# Designing a minibinder for a bacterial OB domain-containing protein

The starting design is a 67-residue minibinder that lays three helices against its target, a bacterial OB domain-containing protein. All structures and binding effects here are computed, not measured.

Target sequence: MDKEALCMLLTESDLTEVSTSMHIMAPFRDDLERRGFIKSTTLKWKAHGSRIKTGGRVIIIHTPPTRSGKRVIFMTMEDEDGLFDLTVFEDVQAQYAKKIMGSAVLLVEGVLTRSGLRGVSIVAKRFWTIREFYESIK

Starting design: NPDSEDAKLYRFVAYRHIPRILKITKDPEEKRKLRRLRKAAERMTAKELFVAIAALQVLRRKVKAAN

Predicted starting complex, target first:
């Protein structure tokens, strides 16, 4: 590692902190915010039915069996501030299966859905990779 | 490997951050360091670039707070 080039900007103390604590989403946060993507903590304040954009690291993909044979994918994702959940219905699964199964980090647009006391999920409508995001704003 | 797909992505992201800081910094020494980092970024690996972007974000916050 070329520590001398990196130390041109930061003290060694700052560099150590950055090296040990930075979330995979952090490099993209400024550009994402400029394009209307929000963090997981902001989701808590959004009303049921809000159309939102967000993103994170894929932590869990869960596809429980159903009696009808119709599949719903539940995903848990993580950003710098915490976890959030997605619900992915069959039409979106069909369109985005490769991205869902093959990407460590995903961006999502969907509808925030509240149920029960603290049940919050995003019903996903669209997915992007980080590469696709940057291609779209070149 | 500075030619990996991840390195290419992170280098592009670093190249977005550097001009934003150059536009707002008033310190000639910071400008010189940013230009040197921009040149050094051509040969950085994905891991080095990831840390460089985080460093640039910290610097941007410090420069904005000073203004």
């Amino acid at each position: 590692m070329d520590k001398e080039a990196l130390c041109m900007l930061l003290t060694e103390s700052d560099l150590t902190e950055v090296s040990t604590s930075m979330h995979i989403m952090a490099p993209f946060r400024d550009d994402l915010e400029r394009r209307g993507f929000i963090k997981s903590t902001t989701l808590k304040w959004k009303a049921h039915g809000s159309r939102i954009k967000t993103g994170g690291r894929v932590i869990i993909i869960h596809t429980p069996p159903t009696r009808s044979g119709k599949r719903v994918i539940f995903m848990t994702m993580e950003d710098e501030d915490g976890l959030f959940d997605l619900t992915v219905f069959e039409d979106v699964q069909a369109q985005y299966a490769k991205k869902i199964m093959g990407s460590a980090v995903l961006l999502v647009e969907g509808v925030l859905t509240r149920s029960g006391l603290r049940g919050v999920s995003i019903v996903a409508k669209r997915f992007w990779t980080i590469r696709e995001f940057y291609e779209s704003i070149k | 490997n500075p030619d990996s797909e991840d390195a290419k992505l992170y280098r592009f992201v670093a190249y977005r951050h550097i001009p934003r800081i150059l536009k707002i910094t008033k310190d000639p020494e910071e400008k010189r360091k940013l230009r040197r980092l921009r040149k050094a970024a051509e040969r950085m690996t994905a891991k080095e670039l990831f840390v460089a972007i985080a460093a640039l974000q910290v610097l941007r916050r410090k420069v904005k707070a000073a203004n």

Binder helix 1 rests on target F28 and Y134 and pairs arginines with the target's acidic D30 and D31. Helix 2 lies against target M8 and L9, while helix 3 covers a hydrophobic surface that includes target L6, L10, V18, M22 and P27.

Each variant carries mutations in the binder and is compared with the baseline, the best design so far.

## Variant 1

Q: In helix 1, E5 grazes target R131, while R16 forms a salt bridge with target D31 and rests on Y134. Does E to K at position 5, with R to E at position 16, strengthen binding?

A: No, predicted binding gets far weaker, and the variant cannot be placed reliably. An acid facing target D31 probably repels it, though the mutations' effects cannot be separated.

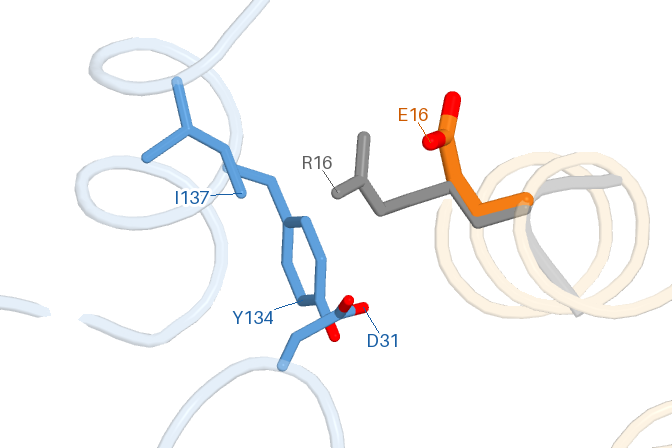
R to E at position 16, overlaid on the baseline pose, with the old side chain gray, the new one orange and target D31, Y134 and I137 blue. In every panel, a dashed line is a polar contact in that particular model; the text goes by what most predictions agree on, which may be fewer bonds.

## Variant 2

Q: R60 in helix 3 forms a salt bridge with target D30, close to target R34. Is the variant with R to E at position 60 worse at binding than the baseline?

A: Yes, it is predicted to be worse. Binder E60 pairs with target R34 but sits near D30, which also loses its bridge to binder R20. Complementing D30 seems to matter more than complementing R34.

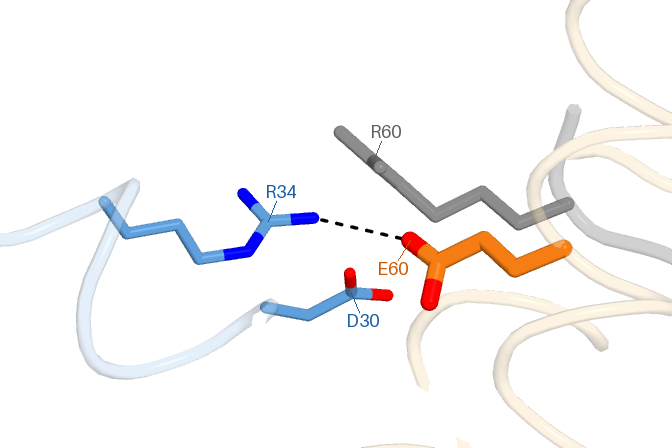
R to E at position 60, beside target D30 and R34.

## Variant 3

Q: E48 in helix 3 touches target D2. Would E to D at position 48 make a stronger or weaker binder?

A: Neither; predicted binding is comparable, and the baseline stays. The shorter acid touches target M1 and lies near the like charge of D2, apparently at little cost.

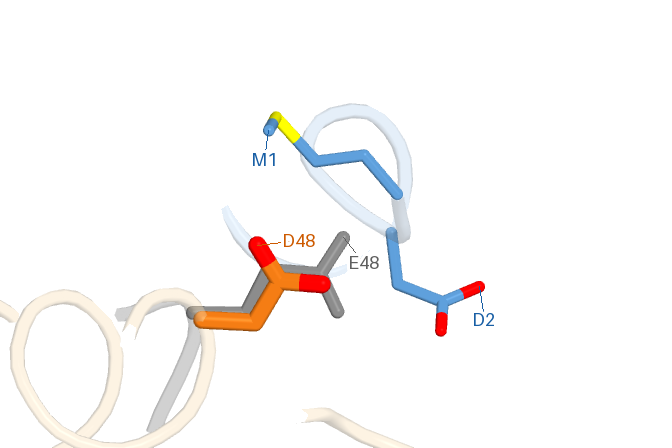
E to D at position 48, beside target M1 and D2.

## Variant 4

Q: Binder R16 pairs with target D31 and lies against Y134, near R35. How does the variant with R to Q at position 16 bind compared with the baseline?

A: It is predicted to bind far more weakly, with no dependable placement. Glutamine is shorter and uncharged, so this single mutation suggests that arginine's reach and charge matter greatly here.

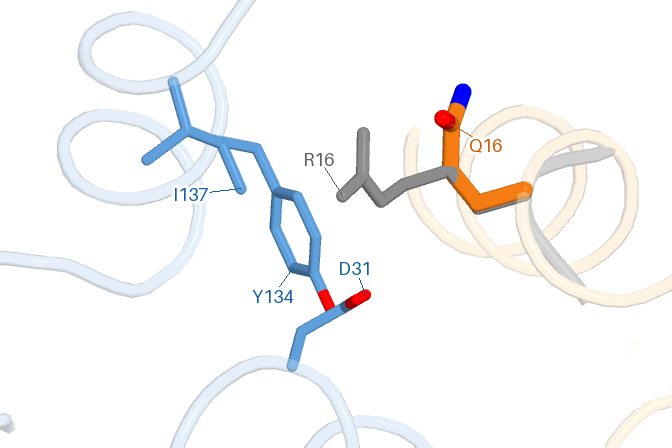
R to Q at position 16, overlaid on the baseline pose beside target D31, Y134 and I137.

## Variant 5

Q: In helix 2, K33 and R36 both touch target M8, and K33 hydrogen bonds to its backbone. Is K to V at position 33, with R to K at position 36, favorable for binding?

A: Yes, the prediction is favorable, and both mutations enter the baseline. Binder V33 nestles against target A5, L6 and L9, while K36 makes no lasting contact. Valine plausibly suits this nonpolar patch better than lysine, but neither mutation is tested alone.

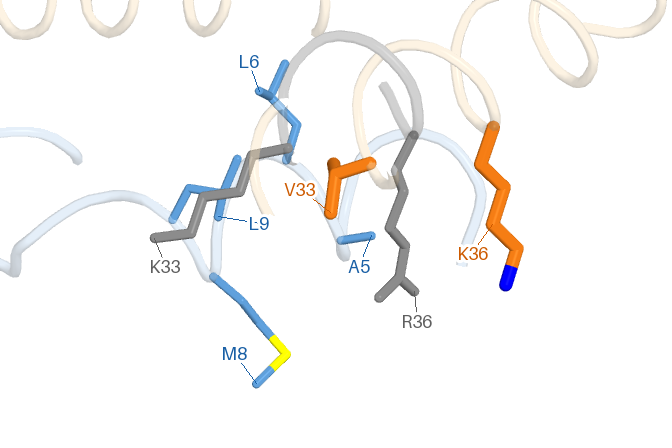
K to V at position 33 and R to K at position 36, with target A5, L6, M8 and L9.

## Variant 6

Q: Binder R60 still pairs with target D30. Does R to P at position 60 strengthen the binder's hold?

A: No, the modelled hold is much weaker. Proline keeps no stable contact with the target. Besides removing the salt bridge, it lacks a backbone amide hydrogen and may distort helix 3.

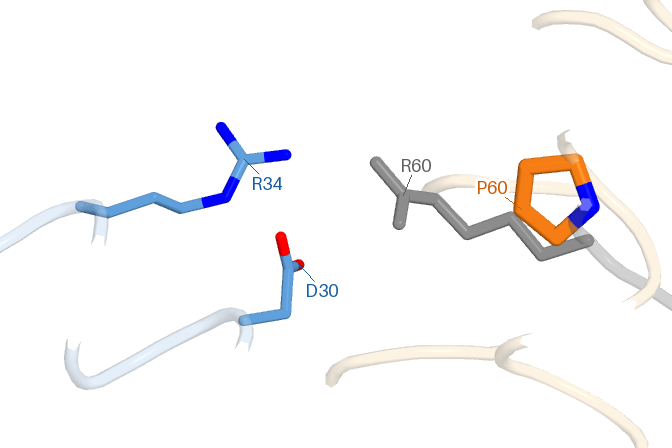
R to P at position 60, near target D30 and R34.

## Variant 7

Q: V13 in helix 1 sits against target P27, F28 and Y134, and R61 in helix 3 pairs with target E17. With V to I at position 13 and R to K at position 61, is binding worse than the baseline's?

A: Yes, the prediction is worse. Binder K61 keeps the salt bridge, but I13 loses target P27, and binder H17 loses its hydrogen bond to that residue's backbone. Isoleucine's extra bulk may shift helix 1, although either mutation could be responsible.

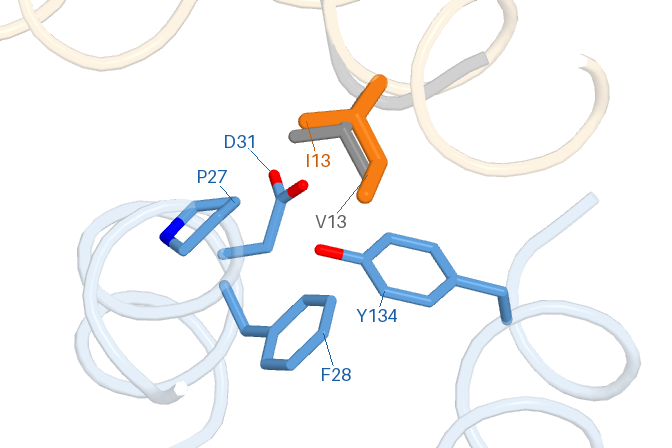
V to I at position 13, with target P27, F28, D31 and Y134.

## Variant 8

Q: F50 in helix 3 lies against target M22, I24 and P27. If F to M at position 50 were made, would you expect a stronger or weaker binder?

A: Much weaker, by prediction. Methionine keeps target M22 and P27 but misses I24, and binder Y10, V13 and H17 lose interactions with P27. The rigid aromatic ring probably seats the binder better than a flexible chain.

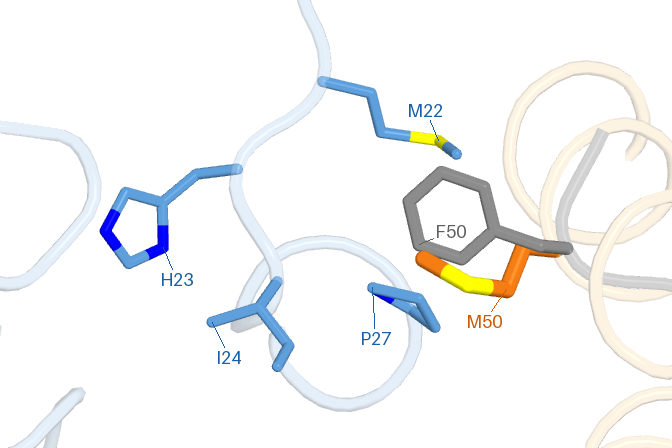
F to M at position 50, with target M22, H23, I24 and P27.

## Variant 9

Q: L56 in helix 3 touches target L6. Describe how the variant with L to R at position 56 binds compared with the baseline.

A: It is predicted to bind far more weakly, and no trustworthy arrangement of the complex emerges. A likely cause is the cost of pressing a charged group against a hydrophobic surface.

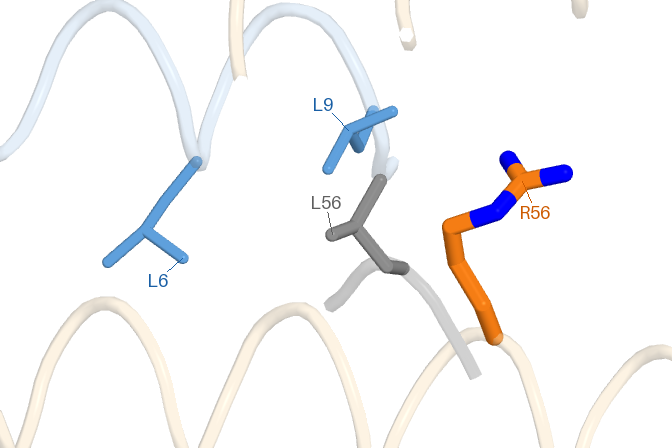
L to R at position 56, with target L6 and L9.

## Variant 10

Q: A54 in helix 3 touches target M22. Could you say whether A to L at position 54 is favorable for binding?

A: Yes, it is predicted to be favorable, and it joins the baseline. Leucine reaches target V18, A26 and P27 as well as M22, apparently filling hydrophobic space that alanine leaves empty. Binder Q57 also gains a hydrogen bond to the backbone of target D30.

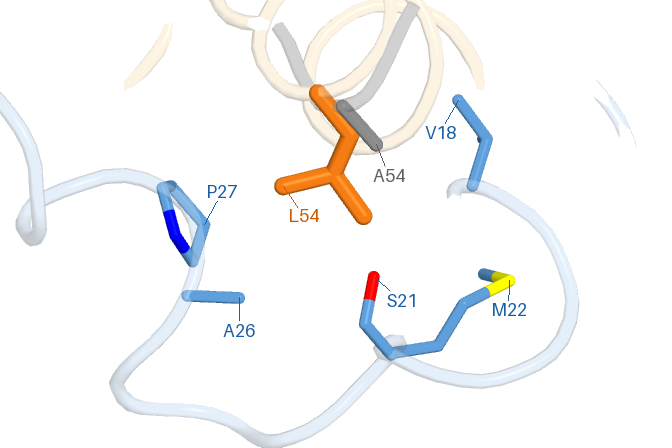
A to L at position 54, with target V18, S21, M22, A26 and P27.

## Variant 11

Q: Binder R16 pairs with target D31 and touches Y134 and I137; Q57 in helix 3 hydrogen bonds to the target backbone at A26 and D30. Does R to Y at position 16, with Q to R at position 57, strengthen binding?

A: No, computed binding gets weaker. Tyrosine keeps target Y134 and I137 but cannot form the D31 salt bridge. Binder R57 trades the backbone bond at target D30 for a salt bridge and touches P27. The missing charge at position 16 is a likely cause, consistent with variant 4, though R57 may contribute.

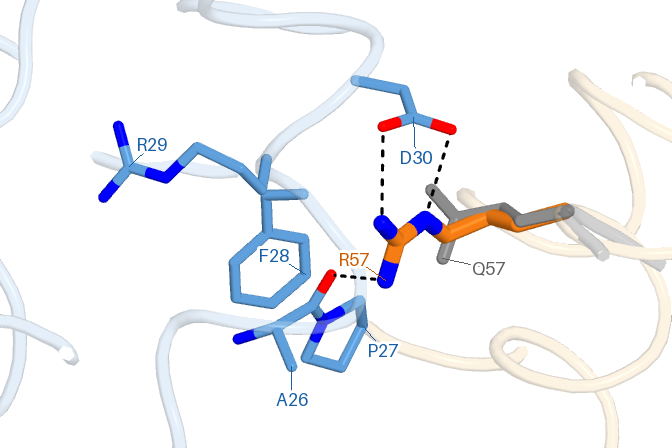
Q to R at position 57, with target A26, P27, F28, R29 and D30.

## Variant 12

Q: Binder L54 contacts target V18, M22, A26 and P27, while binder R61 pairs with target E17 and D30. Is the variant with L to W at position 54 and R to L at position 61 worse at binding than the baseline?

A: Yes, it is predicted to be far worse. Tryptophan keeps only target V18 and M22, and binder L61 has no consistent partner. The ring may be too large for the space, the lost salt bridges may be costly, or both.

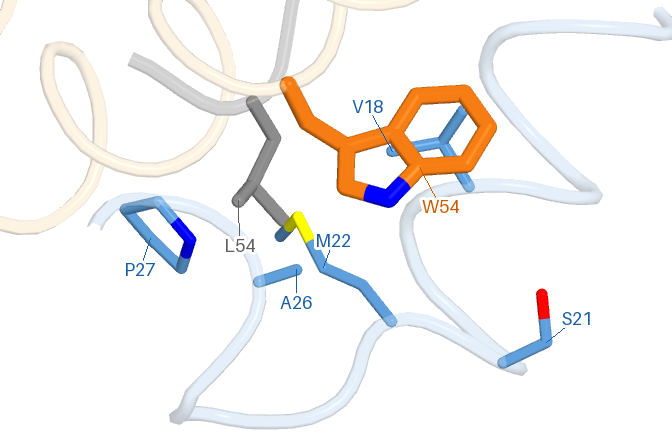
L to W at position 54, with target V18, S21, M22, A26 and P27.

## Variant 13

Q: A40 in helix 2 touches target D2. Would A to V at position 40 give a stronger or weaker binder?

A: Neither; the prediction is comparable, so alanine stays. Valine touches the same acidic residue, which presumably offers little to a larger nonpolar group. New contacts elsewhere, including a salt bridge from binder D6 to target R131, bring no evident gain.

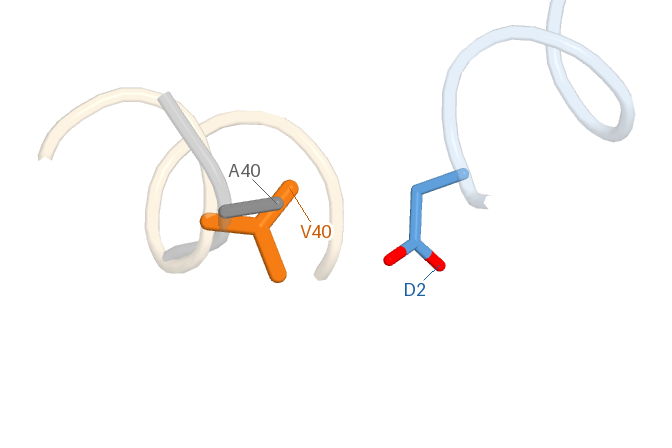
A to V at position 40, beside target D2.

## Variant 14

Q: Binder V13 now rests on target F28 and Y134. How does binding with V to M at position 13 compare with the baseline?

A: It is predicted to be much weaker. Methionine adds contact with target P27, but binder Y10 loses that residue, and binder L9 leaves target F28 and I130 for Y134. The longer side chain may push its neighbors out of place.

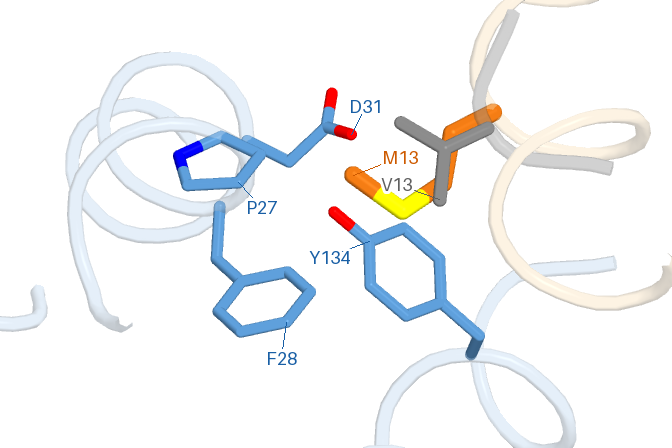
V to M at position 13, with target P27, F28, D31 and Y134.

## Variant 15

Q: Binder V13 contacts target F28 and Y134, and A55 in helix 3 touches target L6. Is V to A at position 13, with A to M at position 55, a favorable change?

A: No, the prediction is strongly unfavorable. Binder A13 loses target F28 and only brushes Y134, while binder M55 spreads across target L6, C7, L10 and V18. Alanine may leave a gap, or methionine may crowd the interface; this pairing cannot tell them apart.

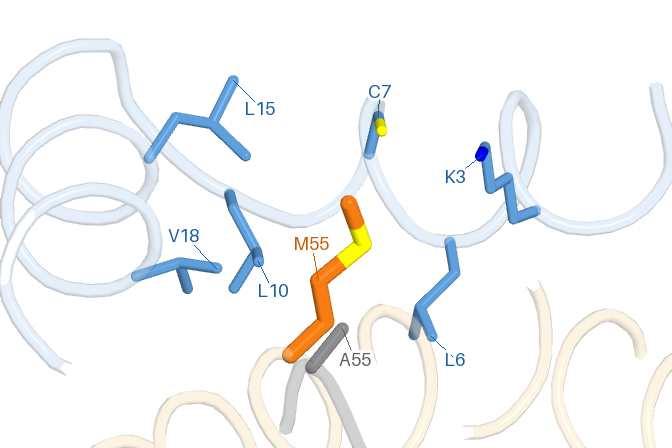
A to M at position 55, with target K3, L6, C7, L10, L15 and V18.

## Variant 16

Q: L59 in helix 3 lies against target L9 and L10. Does L to V at position 59 strengthen the binder's hold?

A: No, predicted binding stays roughly where it is, and leucine is kept. Valine reaches the same target leucines, suggesting that this position tolerates a smaller hydrophobic side chain.

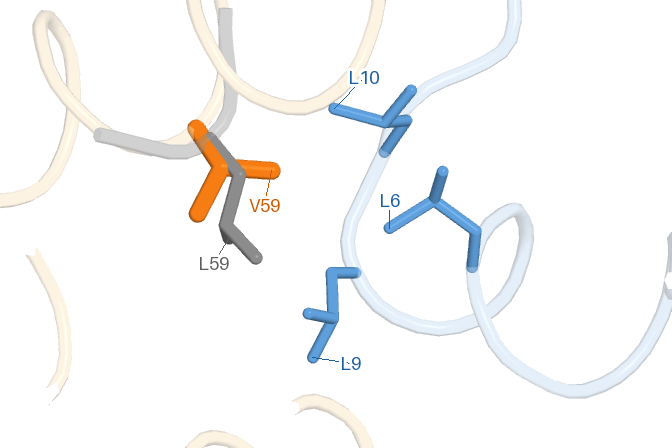
L to V at position 59, with target L6, L9 and L10.

## Variant 17

Q: D6 in helix 1 makes only glancing contact with target R131. Is the variant with D to S at position 6 worse at binding than the baseline?

A: No, they are predicted to be comparable, and the baseline is unchanged. Serine makes no persistent target contact, so this peripheral position probably contributes little.

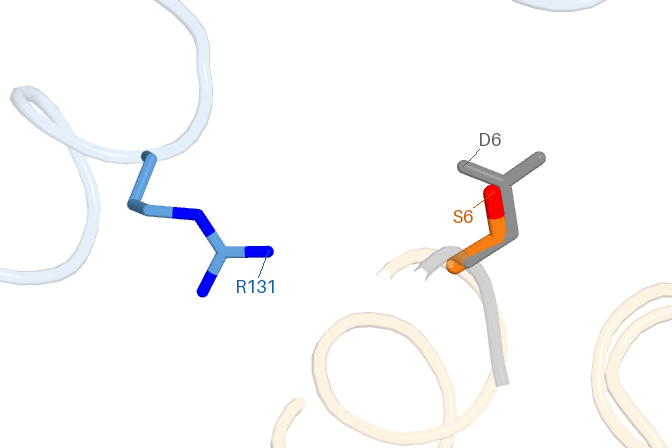
D to S at position 6, near target R131.

## The final design

The best design is variant 10, which carries K to V at position 33, R to K at position 36 and A to L at position 54. It is predicted to bind far better than the starting design, with a confidently modelled interface.

Final design: NPDSEDAKLYRFVAYRHIPRILKITKDPEEKRVLRKLRKAAERMTAKELFVAILALQVLRRKVKAAN

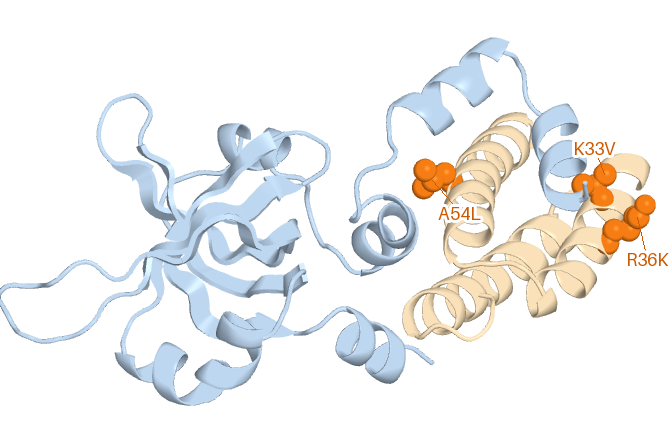
The whole final complex, with the target pale blue, the binder pale orange and the side chains that differ from the start as orange spheres.

## What this target wants from a binder

The predictions favor hydrophobic side chains of well-matched size: phenylalanine at binder position 50 against target M22 and P27, leucine at 54 among target V18, M22, A26 and P27, and valine at 13 against target F28 and Y134. The patch around target L6 and L9 suits leucine at binder position 56 and valine at 33, the latter tested only alongside lysine at 36.

They also favor positive charge facing the target's acids, especially binder R16 toward target D31 and binder R60 toward target D30. Positions 6, 40, 48 and 59 tolerate the modest mutations tried.

The predictions argue against removing those positive charges, putting proline at 60 or arginine at 56, giving up the ring at 50, or resizing the side chain at 13. Tryptophan at 54, methionine at 55 and leucine at 61 are also suspect, though each is tested only with another mutation.